Reading an antibody Fv against a ComEA family DNA-binding protein

The target is a ComEA family DNA-binding protein from Anaerotignum sp.: MGTEITPEGLELRWSEDYKLFLPGTIDKININTADQETLESLPGVGEKLSTAIIKYREENGLFHSVDEIVNVSGIGIKKLNQMKEFIIVE
The starting binder is an antibody Fv, heavy chain (HC) and light chain (LC), each numbered sequentially: VH: QVQLVESGGGVVKPGGSLRVSCVVSGFEFYYSNMHWVRQAPGKGLEWVSSIGIGGRPPNYAESVKGRFTISRDNAKNSLYLQMNSLRAEDTAVYYCARRDNEDDGHFAFDPWGQGTLVTVSS VL: QAVVTQPPSVSGAPGQRVIISCTGSGSNIDTFDDVHWYQQLPGTAPKLLIYGFDNRASGVPDRFSGSKSGTSASLAITGLQAEDEADYYCQSSGKNGRYVFGGGTKLTVL

Modelled complex:
Amino acid sequence: MGTEITPEGLELRWSEDYKLFLPGTIDKININTADQETLESLPGVGEKLSTAIIKYREENGLFHSVDEIVNVSGIGIKKLNQMKEFIIVE
Amino acid sequence: QVQLVESGGGVVKPGGSLRVSCVVSGFEFYYSNMHWVRQAPGKGLEWVSSIGIGGRPPNYAESVKGRFTISRDNAKNSLYLQMNSLRAEDTAVYYCARRDNEDDGHFAFDPWGQGTLVTVSS
Amino acid sequence: QAVVTQPPSVSGAPGQRVIISCTGSGSNIDTFDDVHWYQQLPGTAPKLLIYGFDNRASGVPDRFSGSKSGTSASLAITGLQAEDEADYYCQSSGKNGRYVFGGGTKLTVL
């Protein structure tokens, strides 16, 4: 695995863990594993919606696709389109 | 231009089974949360069942739980309600309705189909 | 079990104003978050009239209006016309993915 220094002087490593943090990429949030604080970084998601997302996956099982987030109360098509590029399901 | 068309209603004996269907056009069915609402003759509206994207979660009114199964087929733009162990009190017009999932629509039922009549009698 | 209550009937003369109430009660009643109103003309499917307590659906005349007070919602109809004779239902979004309609109100125009 390789090592690369960022413009800010931070050391970056080429490993499975480090692939998610390469410069110029957007780290997507896994909606099946993210905690409430992380979910609240999504556009249009505050404490009420982050709680609803966690409640949904606890009651109904893990999301099968990013589109399924619209099944969460309070999340419609507009919010899906705002957050879609920032979320992933693994 | 948006249409919801129910079909499959008819007369069936108590204890029998029937499947009603709703075919939709004019909107993105895949992204829609879909509902069944029924109305017994001369009575009010009763919510029956709902289903979201991916067929999840199905929800049921207590009065039909265990007897009715909601499902969807996105390739056919179709919503289904399988009704088993039918009783006289299940006699009603069955409406399909979309829950509006535009965020500014506040998730009201809009639009509704014109309904299909299910009669359970001996 | 949450219950949504409407008067069974109201009446008014042409040109008058009527109010139809919708009141939430029963256990878990904090589900009175949004209330929607539907008009059902005789022999037809319900049609959305008011959503989110006080927003008129597209094409609904401004003589229909909605409001909220505590666990109650109201539909007001002014300038009554014969074609307003219909059944009116309120609907609350319930917790746990379930939905509750009021029992309906029959409006008679005298």
Every structure and every binding effect I describe is computed; nothing here has been measured in a laboratory.

1. The first trial makes two substitutions in the HC H2 loop of the starting design: R to G at position 56 and P to F at position 57. Given this pair, the model would expect binding that is much diminished, so the starting design remains the reference. In it, HC R56 forms a salt bridge with target E68 and hydrogen bonds to H64 and to the backbone of N60, G61 and L62, while HC P57 packs against Y56 and N60. The variant has no reliable modelled pose, so its contacts can't be read. Glycine has no side chain to replace arginine's charge, which probably contributes, but the two changes aren't separated.

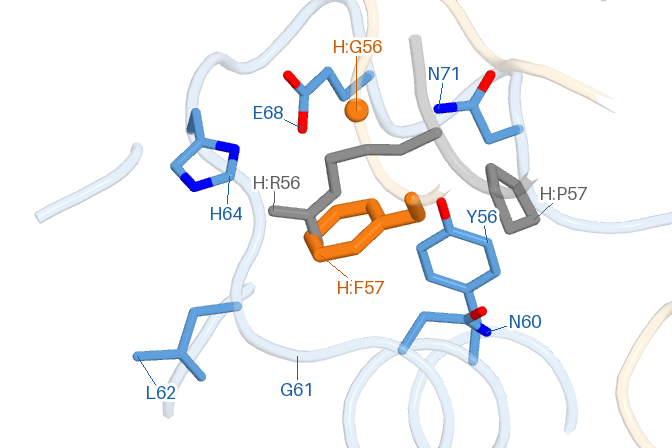
Close-up of HC R56G and P57F, old side chains gray, new ones orange, and target residues Y56, N60, G61, L62, H64, E68 and N71 blue. Only one of the repeated predictions is pictured each time, with dashes for its possible hydrogen bonds; a bond that most other predictions lack is treated as absent in the text.

2. Next, still in H2, I to V at position 53 comes with P to I at position 58. As a variant of the running best, this pair is predicted to be a far stronger binder of the target, and both substitutions carry forward. HC I53 packs on target V70, and its backbone hydrogen-bonds to N71. HC V53 keeps both contacts and also reaches D67. Position 58 has no steady target contact before or after, though its neighbor HC P57 now touches N71. Perhaps the smaller valine simply fits better beside V70, but these modest contact changes don't fully explain so large a gain.

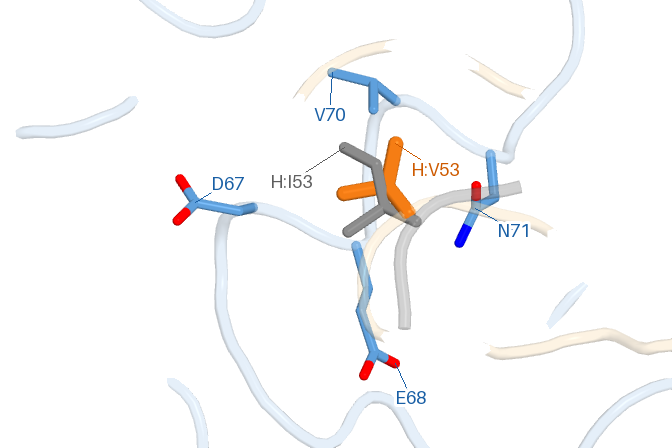
Close-up of HC I53V with target residues D67, E68, V70 and N71.

3. Now the H3 loop: N to E at position 101 and D to R at position 103. The model has this variant binding the target worse, and the reference stands. HC N101 only grazes target G76 and I77, and E101 does the same. The visible change is at 103. HC D103 forms a salt bridge with K79 and hydrogen bonds to the backbone of G76, K78 and K79; R103 holds no steady contact at all. The likely reason is charge: arginine is positive, like K79.

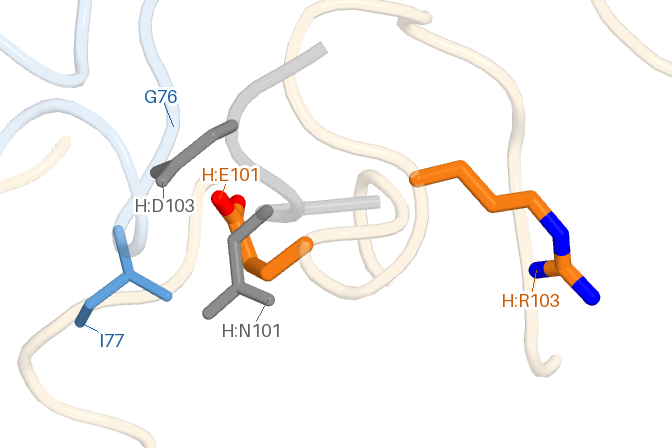
Close-up of HC N101E and D103R, with the old binder laid onto the new pose, and target residues G76 and I77.

4. Back in H2, we take G to R at position 54 and R to L at position 56. One would expect this variant, compared with the running best, to bind the target much more weakly, and it is set aside. HC G54 merely brushes target E68. HC R56 does far more, with its salt bridge to E68, its packing on H64 and its hydrogen bonds to the backbone of N60 and L62. The variant's pose can't be trusted, so we don't see what replaces them. Leucine cannot form a salt bridge or a side-chain hydrogen bond, a plausible part of the loss, though G54R may share the blame.

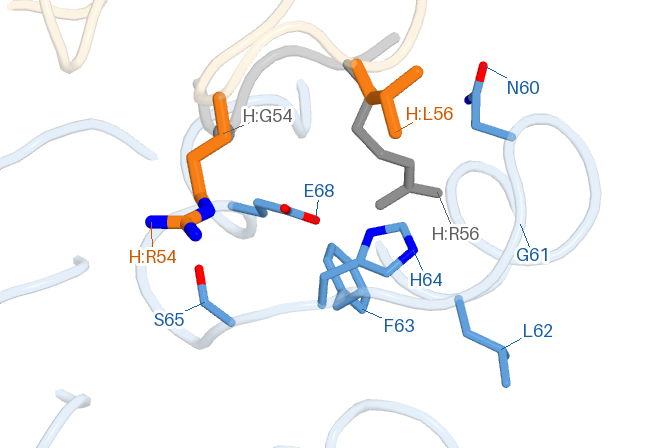
Close-up of HC G54R and R56L with target residues N60, G61, L62, F63, H64, S65 and E68.

5. This trial pairs Y to L at position 31, in the H1 loop, with P to L at position 57, in H2. Following these substitutions, the modelled binder–target complex shows improved binding, and both leucines join the reference. HC L31 packs on the same target residues as tyrosine did: D67, I77 and L80. HC L57 keeps Y56 and N71 but gives up N60. Some hydrogen bonds disappear, from HC Y30 to D67 and from the backbone of HC R56 to N71, while HC V53 and R56 both gain packing on E68. Leucine is a natural nonpolar partner for I77 and L80, which may help, but we can't divide the gain between the two positions.

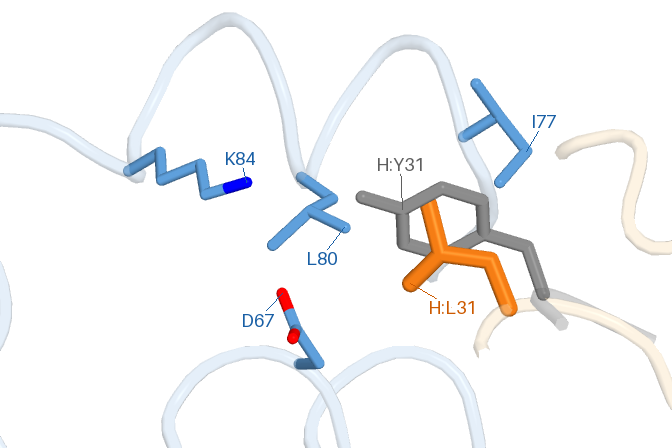
Close-up of HC Y31L with target residues D67, I77, L80 and K84.

6. The same two positions change again: L to S at position 31 and L to I at position 57. Together, these substitutions are predicted to weaken binding severely, so both leucines stay. In the reference, HC L31 sits against target D67, I77 and L80, and HC L57 against Y56 and N71. The variant gives no dependable pose to compare. Serine is small and polar, a poor stand-in for leucine beside I77 and L80, so it is a reasonable suspect; the part played by I57 stays unknown.

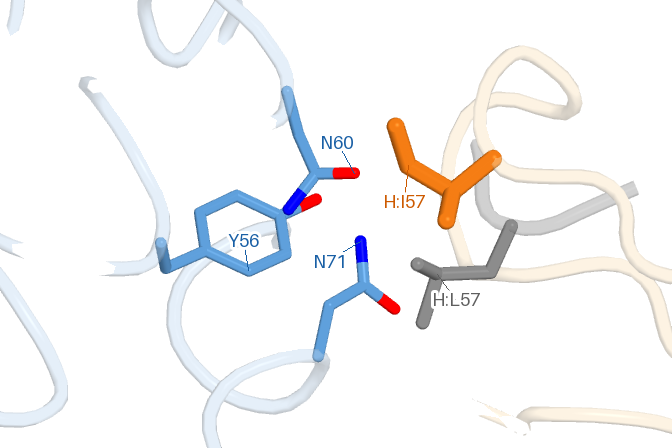
Close-up of HC L57I with target residues Y56, N60 and N71.

7. Here we have Y to R at position 30, in H1, and E to M at position 102, in H3. Given this pair, the model would expect strongly diminished binding, and the reference is unchanged. The result may surprise you, because HC R30 gains a salt bridge with target D67, where Y30 only packs. Position 102 barely meets G76 in either version. Meanwhile, HC D103 loses hydrogen bonds to the backbone of I77 and K78. Those losses may contribute, but the contacts don't fully account for the size of the drop.

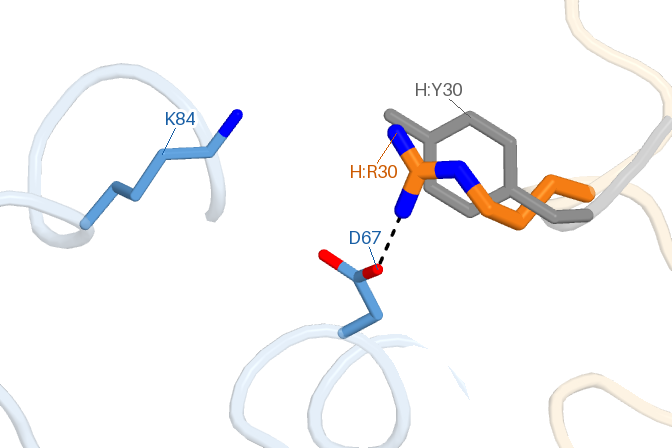
Close-up of HC Y30R with target residues D67 and K84.

8. Next come L to N at position 31 and D to G at position 103. As a variant of the running best, this one is predicted to be a far weaker binder of the target, and it is dropped. HC N31 keeps target I77 but loses D67 and L80. HC G103 loses the salt bridge to K79 and every other steady contact. The whole pose shifts: HC R99 now bonds to the backbone of V70 and I75, and HC D104 to that of G76, while the backbone pairing of HC N101 with I77 is gone. The new bonds apparently don't compensate, perhaps because glycine cannot replace aspartate's charge.

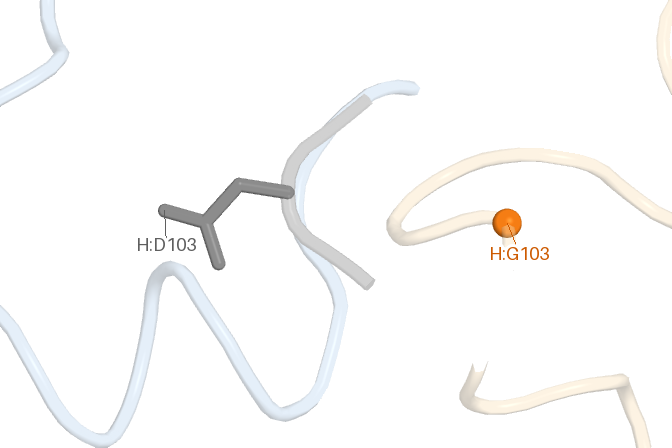
Close-up of HC D103G, with the old binder laid onto the new pose and no target residue close enough to draw.

9. Y to R at position 30 returns, this time with L to V at position 57. The model has this variant binding the target much worse, and the reference holds. HC R30 again forms its salt bridge with target D67. HC V57 exchanges Y56 and N71 for N60, HC R56 no longer packs on E68, and HC D103 again loses its hydrogen bonds to the backbone of I77 and K78. Valine is smaller than leucine, which may explain its reduced reach. Arginine at 30 has now appeared in two poor pairs, but never alone.

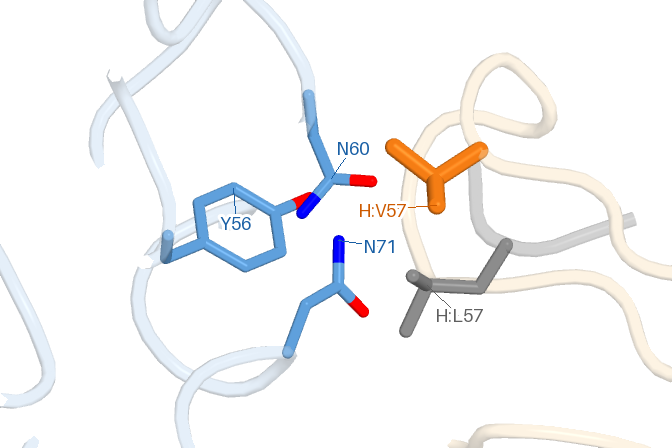
Close-up of HC L57V with target residues Y56, N60 and N71.

10. Now one substitution per chain: E to I at HC position 102, and S to D at LC position 93, in the L3 loop. One would expect this variant, compared with the running best, to bind the target more weakly, so neither is kept. HC E102 hardly touches target G76, I102 has no steady contact, and LC position 93 has none either way. The differences lie nearby: HC N101 loses its backbone bond and packing at I77, and HC D103 loses a bond to the backbone of G76, while HC D100 and F107 pick up packing on I77 and G74. Why these substitutions disturb H3 isn't clear from the contacts.

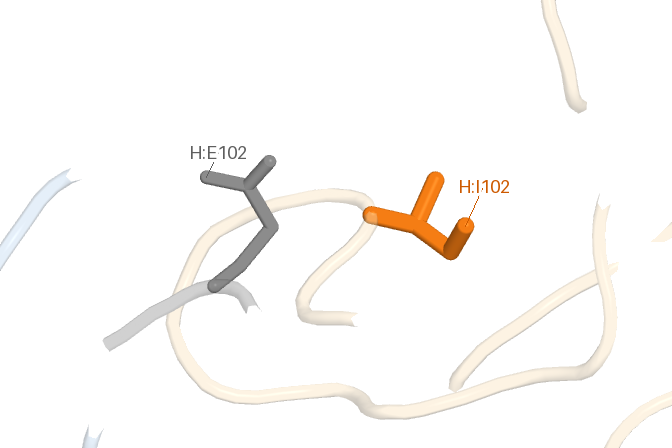
Close-up of HC E102I, with the old binder laid onto the new pose and no target residue close enough to draw.

11. This trial takes R to H at position 56 and N to I at position 101. Following these substitutions, the computed complex shows badly impaired binding, and we keep the reference. HC H56 does hydrogen-bond to target H64 and packs on H64 and E68, but the salt bridge to E68 and the bonds to the backbone of N60, G61 and L62 are lost. HC I101 still packs on I77, without the backbone pairing. HC D103 also loses some of its contacts. Histidine is shorter than arginine and less reliably charged, which fits the missing salt bridge.

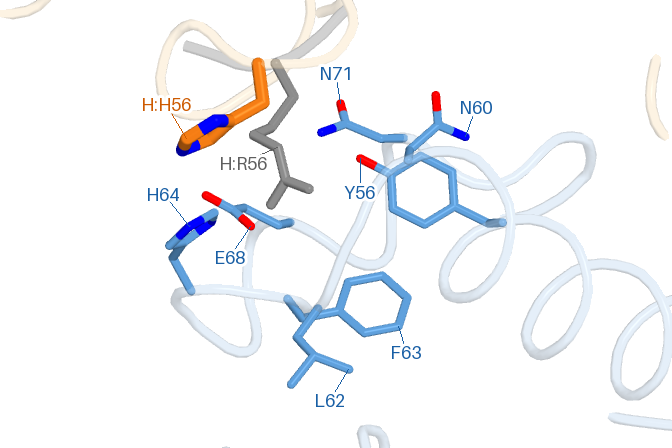
Close-up of HC R56H with target residues Y56, N60, L62, F63, H64, E68 and N71.

12. We turn to V to S at position 53 and D to W at position 103. This pair is predicted to weaken binding greatly, and it goes no further. HC V53 packs on target D67, E68 and V70; HC D103 holds K79 and the backbone of G76 through K79. With no reliable pose for the variant, the new contacts stay unknown. Tryptophan has no negative charge to offer K79, and serine is more polar than valine beside V70; either could matter.

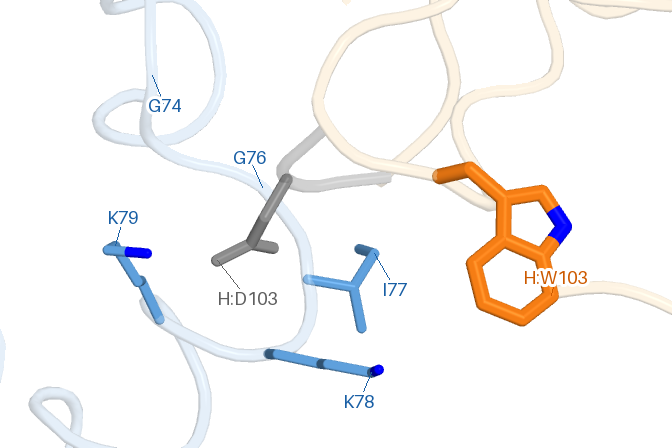
Close-up of HC D103W, with the variant laid onto the earlier design's pose, and target residues G74, G76, I77, K78 and K79.

13. Here L to F at position 31 accompanies D to G at position 103. Given this pair, the model would expect far poorer binding, so the reference stays put. HC F31 keeps all three of leucine's target contacts, D67, I77 and L80, and HC Y30 even gains a hydrogen bond to D67. HC G103, though, loses the salt bridge to K79 and all steady contact. That makes the missing aspartate the likelier culprit, without proving phenylalanine harmless.

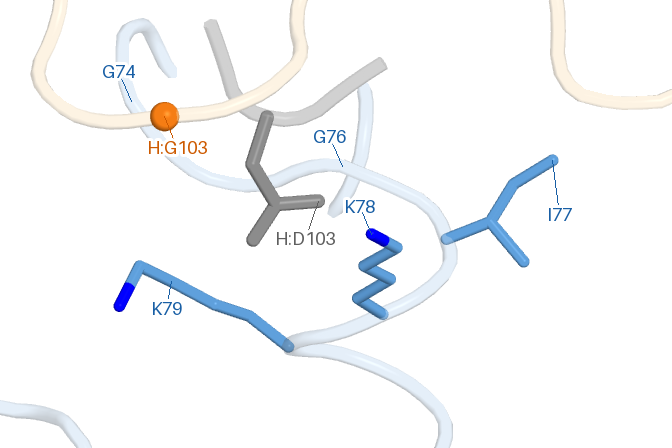
Close-up of HC D103G with target residues G74, G76, I77, K78 and K79.

14. Two loop positions change now: G to S at HC position 55, in H2, and D to G at LC position 30, in the L1 loop. As a variant of the running best, this one is predicted to be a stronger binder of the target, and both substitutions carry forward. Neither position has a steady target contact before or after, so the contacts offer no explanation, and we can't say which substitution matters.

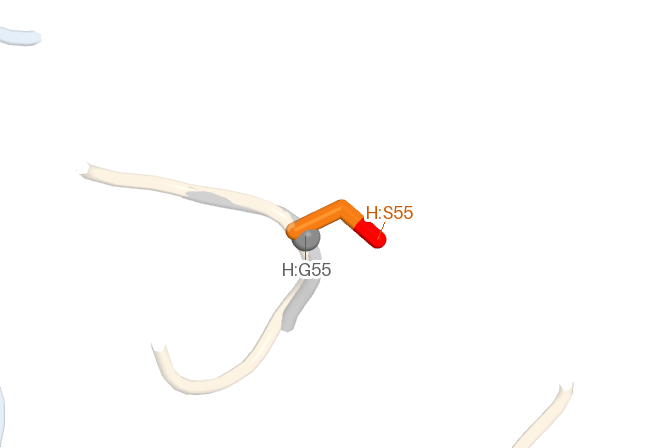
Close-up of HC G55S, with no target residue close enough to draw.

15. L to F at position 31 comes back, now with D to L at position 103. The model has this variant binding the target much worse, and the reference remains as it was. HC F31 again covers target D67, I77 and L80, and HC Y30 again bonds to D67. HC L103 has no steady contact, and the backbone pairing between HC N101 and I77 is lost. Leucine is uncharged, so it cannot form aspartate's salt bridge with K79, which is probably part of the story.

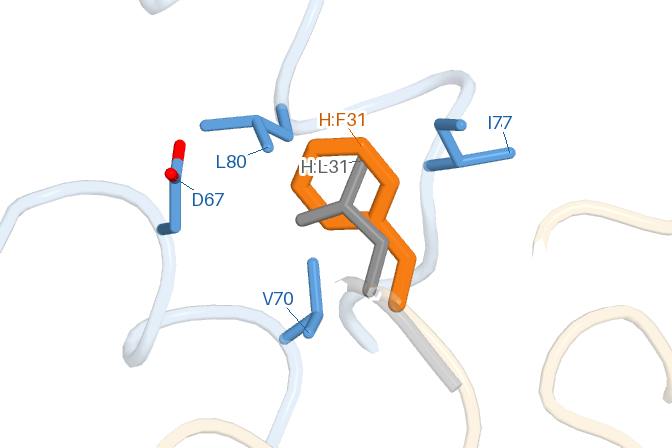
Close-up of HC L31F with target residues D67, V70, I77 and L80.

The best design overall is therefore the reference from trial 14, predicted to bind far better than the start. It carries HC Y31L, I53V, G55S, P57L and P58I, plus LC D30G: VH: QVQLVESGGGVVKPGGSLRVSCVVSGFEFYLSNMHWVRQAPGKGLEWVSSIGVGSRLINYAESVKGRFTISRDNAKNSLYLQMNSLRAEDTAVYYCARRDNEDDGHFAFDPWGQGTLVTVSS VL: QAVVTQPPSVSGAPGQRVIISCTGSGSNIGTFDDVHWYQQLPGTAPKLLIYGFDNRASGVPDRFSGSKSGTSASLAITGLQAEDEADYYCQSSGKNGRYVFGGGTKLTVL

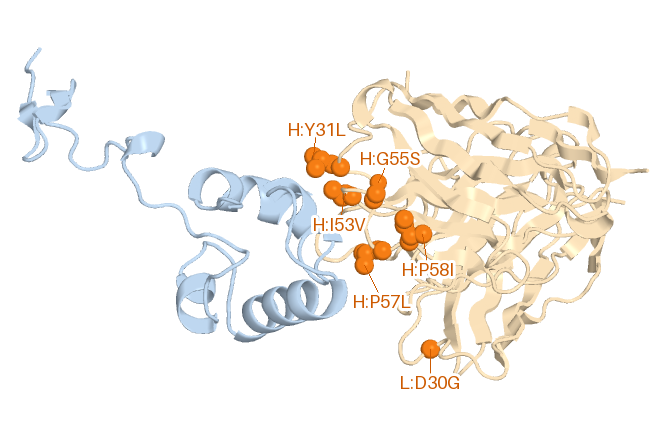
The whole final complex, target pale blue and binder pale orange, with the side chains that differ from the start as orange spheres.

So what does this target want from a binder? The predictions favor a heavy-chain interface with two charged anchors and a nonpolar patch between them. At HC 56, keep arginine for target E68 and the nearby backbone; glycine, leucine and histidine all appear in pairs that do much worse. At HC 103, keep aspartate for K79 and the backbone around it; arginine, glycine, tryptophan and leucine all sit in losing pairs.

For the nonpolar contacts, the predictions favor leucine at HC 31, against I77 and L80, and valine at HC 53, against V70. Avoid small or polar replacements there, such as serine or asparagine at 31 and serine at 53. Phenylalanine at 31 keeps the contacts, but it was only tried with D103 removed, so it remains open. Leucine also looks best at HC 57, since phenylalanine, isoleucine and valine all come in losing pairs.

Keep tyrosine at HC 30, because a salt bridge to D67 doesn't rescue arginine there, and asparagine at HC 101, whose backbone pairs with I77. Leave HC E102 alone too, though with less confidence. The gains that include HC S55, HC I58 and LC G30 are worth keeping, but their contacts don't tell us why. And because every trial changes two positions at once, treat each of these single-residue lessons as a strong hint, not a proof.